Reading a designed interface on a CarD-family protein, one variant at a time

The feature to look at first on this target is a tyrosine on one of its strands, with a lysine close by. In the starting model, a single glutamate of the binder hydrogen-bonds to that tyrosine and forms a salt bridge with the lysine. Around this polar spot lie greasy side chains, more lysines and an arginine. The target is a CarD-family transcriptional regulator from Acidobacteriota, and the binder is a 66-residue miniprotein. Structures and outcomes alike are computed, not measured: a structure prediction model's confidence in the interface stands in for the effect of each mutation. Whether any of these designs really binds is unknown.

Target: MYKTGDHVFYPKGGVFVIEKECDKTIAGRQLHFYDLVSCDGKTKISIPTDNVERVGVRRLVSQSELQDCVDSWTPDFKISKLHHKNRKSRFELMRQSGSFSDMGSVVVTIHHLIKKAKATFEEKRMYDQIRKRLIDEIEIVKEIPADQTDEFLQGVLDEAITRKPVKTAEDEENAGVEEAEEVFS
Starting binder: QKKKKEKVKVYKDPEGGLYVIYLYYTDKKNGKEKKTEIKWIFELPPDLDIEEFREYAEELAKELLQ

A model of the two together, with the target as the first chain:
């Protein structure tokens, strides 16, 4: 249940504000809606109140949830090794979920690909879109100025792609197991 | 001064059942053509007929542009 002034995340469009609840009659049906508006006022969304969870609308993450996600971000090396057509569908599914954690996984993995000069044009576009949505959410959650939010996220992404905790994936640094892709499975 | 032209585009998002309204108008007060866009997304039940929604969208656009 949401009220006027609440910030929410809409998976297909990013951060929005609940403007009001209202009834609308469309094609002879009376439906009850949340009306949402983007922070710049240029995009409006109407979502039936009884469908808001199925659409995937969520509250913004807490500060502790944000910090936990950011501290755990690492590239998904199985995805980054795929042919780009196979990466695209994986990234799109994660973006569509709208979760902060999934968006983080995508943006970190694409950041890694960019630094390796392997990211496609479409992946760079997705990266920019997700980066903007994360900045918008982080700015509100952490209450930091917009110029500092961009620098914060850049620093987190740069650190995340260098992170290789020894115990997180016990076989990646020890490993013969991933050499099995060469033998084939 | 009144807007000269109203334009409503209604379409369904390929990935889902979204209906989107784009509103365009020209400000002829200055003799220049100026286009303003408003994007309004409706998350509607998938069984709603797009032509019936178009009628609603056209009426909504008239209210917004008056």

In the starting model, strand 3 of the binder (Lys39 to Phe42) pairs with target residues Lys42 to Ser46. Glu43 reaches target Tyr10 and Lys12, while the following loop and helix 1 cover target Ile26, Ala27 and Arg29. Each variant below is compared with the working design, meaning the best so far.

1. The first variant puts isoleucine in place of Gly16 and tyrosine in place of Leu48, both in binder loops. It is predicted to bind better, and both mutations are carried forward. Leu48 packed on target Ala27 and Arg29; Tyr48 packs on Ile26 and Arg29. Ile16 makes only a slight contact with target Lys12, where glycine had none that lasted. A broad aromatic ring suits a patch that is part greasy, part arginine, which may be why the pair helps, but the two mutations are not separated.

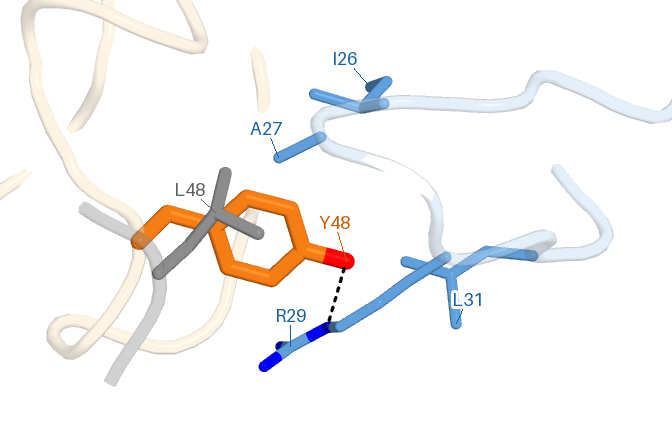
Tyrosine in place of binder Leu48, with the old side chain gray, the new one orange and target Ile26, Ala27, Arg29 and Leu31 blue. Only one of the repeated predictions is pictured each time, with dashes for its possible hydrogen bonds; the discussion ignores those that don't recur across predictions.

2. Next come aspartate in place of Ile38 and valine in place of Ile41, both on strand 3. The pair is disfavored by the calculation, so the working design stays as it was. Val41 keeps the backbone hydrogen bonds with target Lys44 and Ser46 and the packing on Ile45. Residue 38 touches target Lys42 only lightly before and after, and Lys39 even gains packing on Thr43. The contacts do not explain the drop.

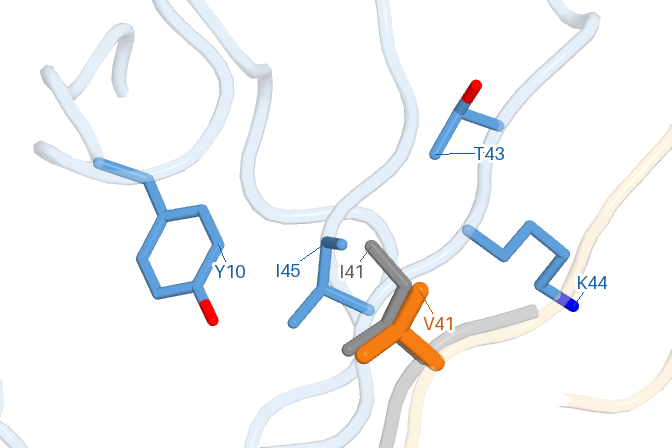
Valine in place of binder Ile41, near target Tyr10, Thr43, Lys44 and Ile45.

3. This variant has glycine in place of Pro45, in the loop after strand 3, and valine in place of Phe53, on helix 1. It ranks far worse and is dropped. Pro45 only grazed target Arg29, and Phe53 had no lasting target contact in the working design. The visible losses are at neighbors: Phe42 no longer packs on target Lys24, and Asp47 loses its salt bridge with Arg29. Losing that charge pair fits the result, though either mutation could be behind it.

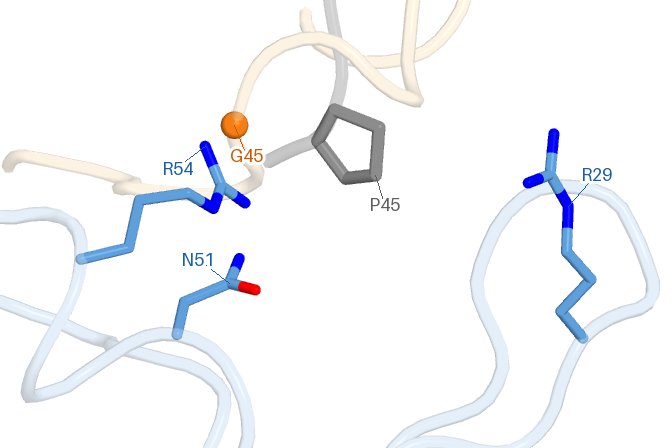
Glycine in place of binder Pro45, with target Arg29, Asn51 and Arg54 drawn.

4. Valine in place of Ile41 returns, now with tyrosine in place of Phe53. The combination is predicted to be strongly damaging, and neither mutation is kept. The model does not place this variant reliably, so its new contacts cannot be read. Valine held the strand contacts in variant 2, so its smaller size alone is not an obvious cause; the reason stays open.

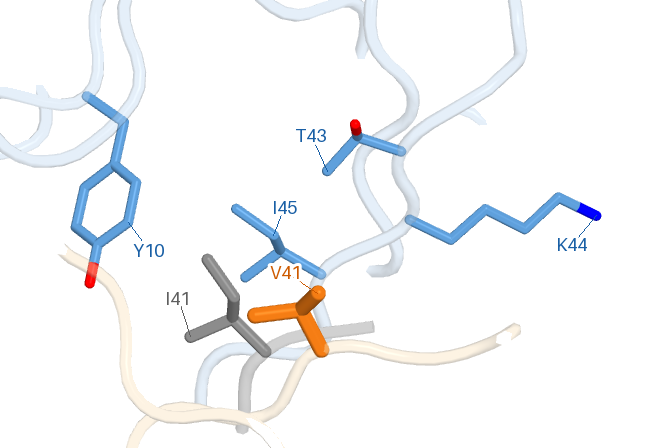
Valine in place of binder Ile41, shown with target Tyr10, Thr43, Lys44 and Ile45.

5. Here asparagine stands in place of Lys39 and lysine in place of Glu43. Affinity is expected to fall sharply, and the working design is unchanged. Lys39 pairs through its backbone with target Lys42 and Lys44. Glu43 hydrogen-bonds to Tyr10, forms a salt bridge with Lys12 and packs on Ile47 and Val55. No trustworthy pose emerges for the variant, but a lysine at 43 would set like charges together near target Lys12, a likely part of the problem.

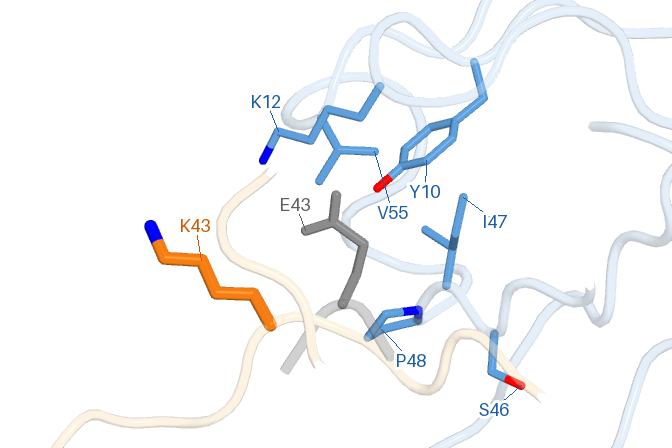
Lysine in place of binder Glu43, laid onto the earlier design's pose, with target Tyr10, Lys12, Ser46, Ile47, Pro48 and Val55.

6. The mutations are glutamine in place of Glu37, at the start of strand 3, and arginine in place of Tyr48. The calculation disfavors them heavily, and Tyr48 and Glu37 remain. Glu37 made only slight contact with target Lys42, whereas Tyr48 packed on Ile26 and Arg29. Again the variant has no dependable pose. Arginine would bring a second positive charge toward target Arg29 and give up the aromatic ring, which plausibly hurts.

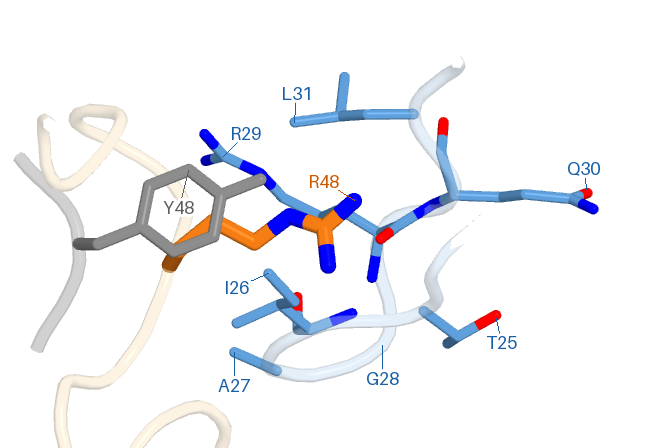
Arginine in place of binder Tyr48, laid onto the earlier design's pose, with target Thr25 to Leu31 around it.

7. Glutamate replaces Asp47 and arginine replaces Glu52. This variant is predicted to bind much worse and is set aside. Asp47 formed a salt bridge with target Arg29 and Glu52 packed on Ala27; neither replacement holds a steady contact. Trp40 also loses its packing on Ile45, and Glu43 its packing on Tyr10 and salt bridge with Lys12. Glu47 has the same charge as aspartate but a longer side chain, so charge alone may not be enough there.

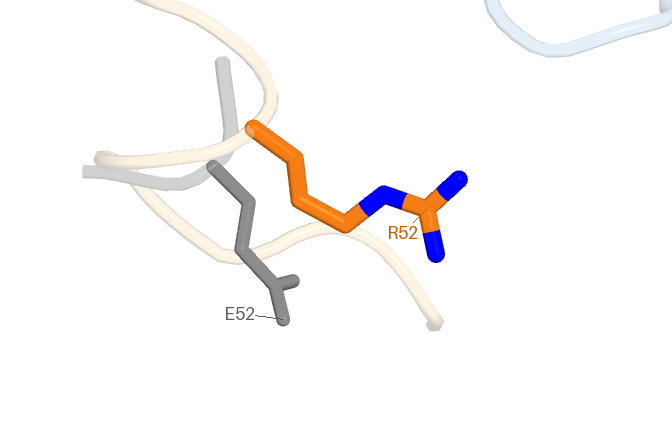
Arginine in place of binder Glu52, with the old binder laid onto the new pose and no target residue close enough to draw.

8. On strand 3, arginine goes in for Thr36 and leucine for Phe42. The pair ranks far worse, and the working design stands. Phe42 packed on target Lys24 and Ser46; Leu42 just grazes Ser46. Arg36, like Thr36 here, has no steady contact. Binder Glu15 gains a salt bridge with target Arg125, while Leu44 stops packing on Ile26. A smaller, non-aromatic side chain at 42 probably covers too little.

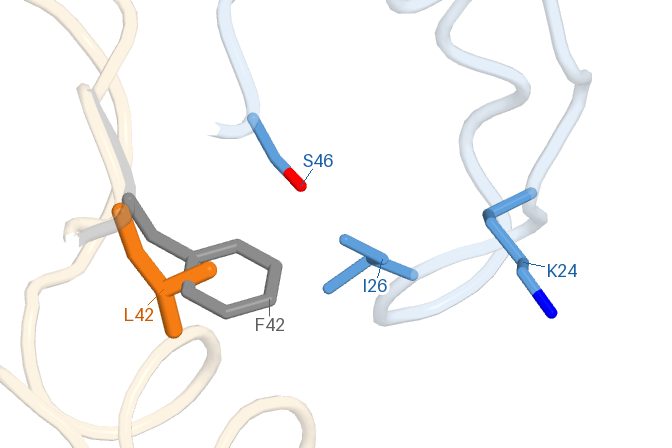
Leucine in place of binder Phe42, with target Lys24, Ile26 and Ser46.

9. Two tyrosines come in, one in place of Lys12 on strand 1 and one in place of Glu37 on strand 3. The change is predicted to be advantageous, and both join the working design. Tyr12 has no steady target contact, as with Lys12, and residue 37 still only brushes target Lys42. The gains lie elsewhere: the backbone of Asp47 now hydrogen-bonds to Arg29, and Phe53 packs on Ile26. Those may account for the improvement, but how the tyrosines bring them about is not evident.

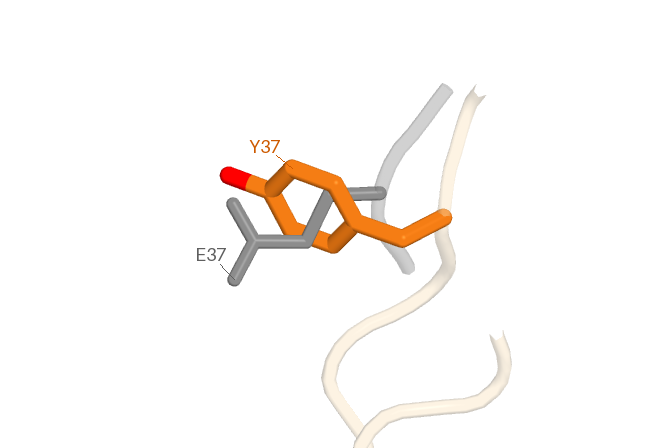
Tyrosine in place of binder Glu37, with no target residue close enough to draw.

10. Asparagine takes the place of Ile38 and histidine that of Tyr48. Affinity is expected to drop by a large margin, so neither is adopted. Ile38 packed on target Lys44; Asn38 turns to Lys42, packing on it and hydrogen-bonding to its backbone. His48 hydrogen-bonds to Arg29 but loses Tyr48's packing on Ile26, Ala27 and Arg29. There are gains too, including Ile16 on Lys12, yet Phe42 leaves Ile26 and Leu44 leaves Phe33. New polar contacts seem not to repay the lost greasy ones.

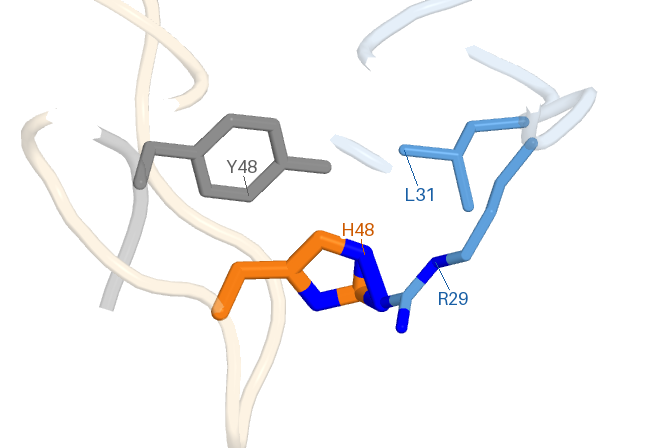
Histidine in place of binder Tyr48, with the old binder laid onto the new pose and target Arg29 and Leu31 drawn.

11. This one combines arginine in place of Thr36 with tyrosine in place of Glu43. It is predicted to be severely damaging and goes no further. Thr36 had a hydrogen bond to target Lys42, which Arg36 lacks. Tyr43 keeps the hydrogen bond to Tyr10, the backbone pairing with Ser46 and the packing, and adds Ile45, but an uncharged side chain cannot keep the salt bridge with Lys12. That loss is a reasonable suspect, alongside the one at 36.

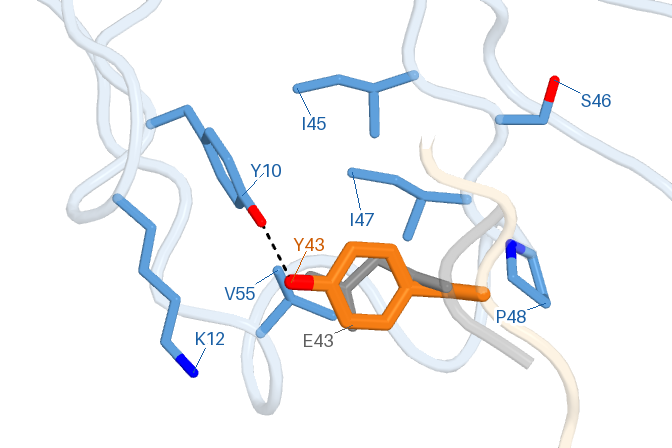
Tyrosine in place of binder Glu43, with target Tyr10, Lys12, Ile45, Ser46, Ile47, Pro48 and Val55.

12. Tyrosine in place of Glu43 is tried again, with lysine in place of the binder's Arg54 on helix 1. The variant ranks worse, and Glu43 stays. Residue 54 has no steady target contact either way. Tyr43 again keeps Tyr10 and adds Ile45 while losing the Lys12 salt bridge. Binder Asp13 picks up a salt bridge with Lys12, and Ile16 gains contacts with the target's own Arg54. Those gains do not offset the change, in keeping with an acid being preferred at 43.

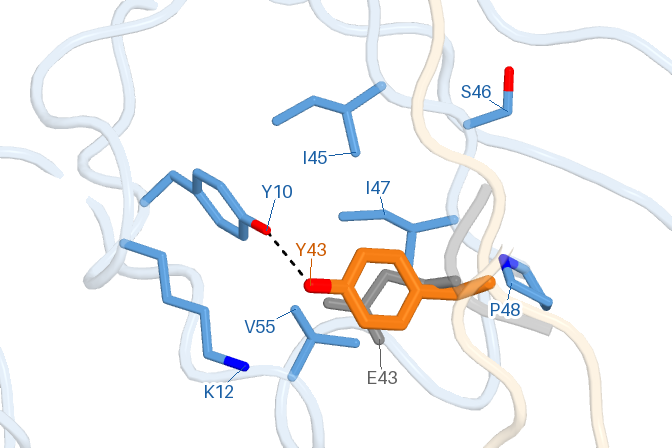
Tyrosine in place of binder Glu43, seen against target Tyr10, Lys12, Val55 and the Ile45 to Pro48 stretch.

13. Arginine replaces Gly17, on strand 2, and valine replaces Phe42. The calculation rates the pair far below the working design, which is retained. Residue 17 has no steady target contact before or after. Phe42 packed on target Lys24, Ile26 and Ser46, whereas Val42 makes only a faint contact with Ser46. Asp47 also loses its backbone hydrogen bond to Arg29, and Glu52 its packing on Ala27. As with leucine, the smaller side chain likely leaves the patch poorly covered.

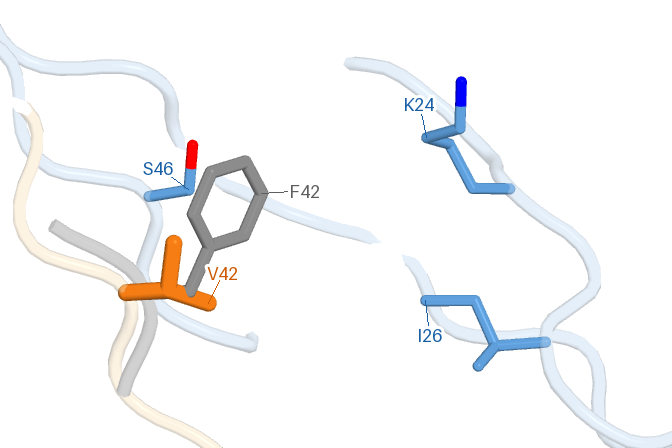
Valine in place of binder Phe42, beside target Lys24, Ile26 and Ser46.

14. Arginine in place of Gly17 now accompanies tyrosine in place of Glu43. A large loss of affinity is predicted, and both are discarded. Tyr43 behaves as before, holding Tyr10 and giving up the Lys12 salt bridge. Pro45 gains packing on target Leu31 and Pro48, but Leu44 leaves Phe33 and the Asp47 backbone loses Arg29. The missing charge pair fits the result, and Arg17 may add to it without touching the target.

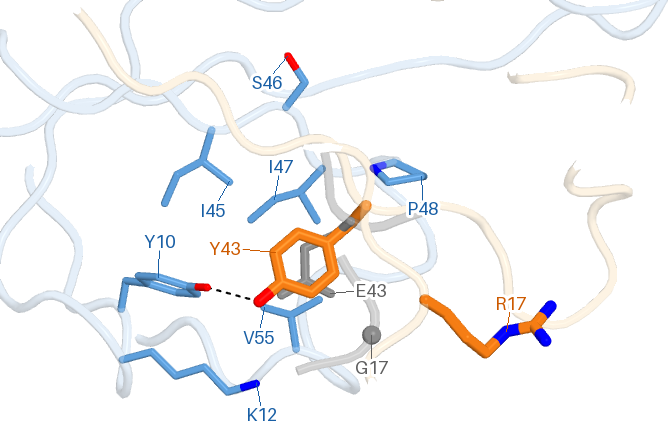
Tyrosine in place of binder Glu43 and arginine in place of Gly17, with target Tyr10, Lys12, Ile45, Ser46, Ile47, Pro48 and Val55.

15. The last variant swaps in arginine for Tyr37 and leucine for Ile38. It is predicted to be tolerated, ranking about level with the working design, and is not carried forward. Arg37 brushes target Lys42 just as Tyr37 did. Leu38 still packs on Lys44 and adds Lys42. Leucine and isoleucine are alike in size and greasiness, which fits the flat result.

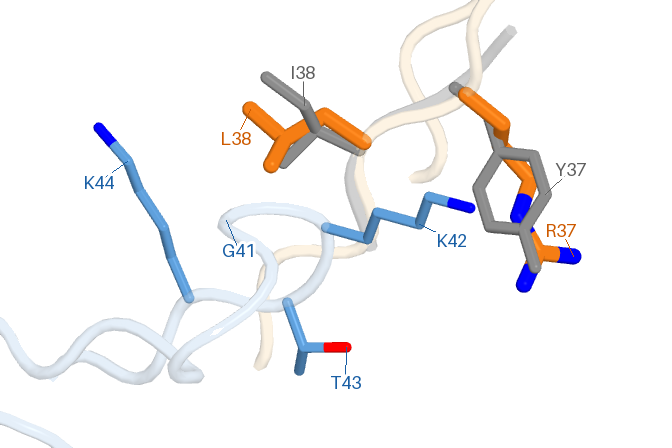
Leucine in place of binder Ile38 and arginine in place of Tyr37, with target Gly41, Lys42, Thr43 and Lys44.

The best design overall is therefore the one from variant 9, with Ile16 and Tyr48 from variant 1 plus Tyr12 and Tyr37. It is predicted to bind far better than the start.

Final binder: QKKKKEKVKVYYDPEIGLYVIYLYYTDKKNGKEKKTYIKWIFELPPDYDIEEFREYAEELAKELLQ

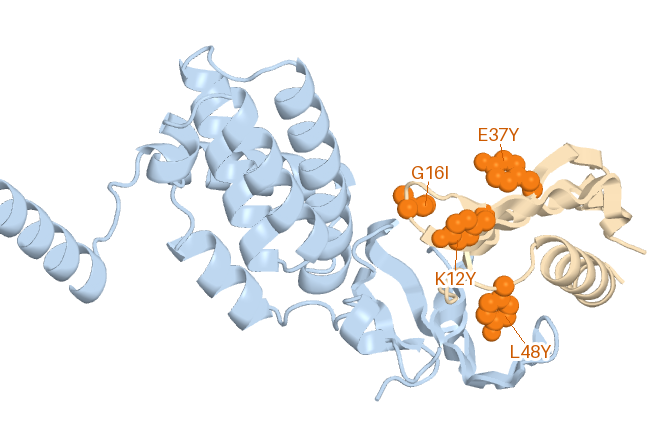
The whole final complex, target pale blue and binder pale orange, with the side chains that differ from the start as orange spheres.

What does this target want from a binder? The predictions favor a strand that pairs with target Lys42 to Ser46, flanked by one acidic anchor and a greasy, partly aromatic patch. Every variant carried two mutations, so these lessons are leanings, not proofs. At 43, keep glutamate: tyrosine preserves the Tyr10 contact but loses the Lys12 salt bridge and ranks worse in all three pairings, and lysine fares badly in its one. At 42, keep phenylalanine over target Lys24, Ile26 and Ser46, since leucine and valine both lose most of that contact. At 48, tyrosine is favored over target Ile26, Ala27 and Arg29; arginine and histidine both sit in much weaker variants. At 47, aspartate pairs with Arg29, and the longer glutamate does not hold on. At 38, a greasy side chain is preferred: leucine matches isoleucine, while aspartate and asparagine appear only in losing pairs. At 41, isoleucine is the safer choice, though valine can keep its contacts. Position 37 looks permissive between tyrosine and arginine. The main things to avoid are positive charge at 43 or 48, near target Lys12 and Arg29, and shrinking the aromatic side chain at 42. Arginine at 17 or 36 also deserves caution, though its partners in those variants may be to blame.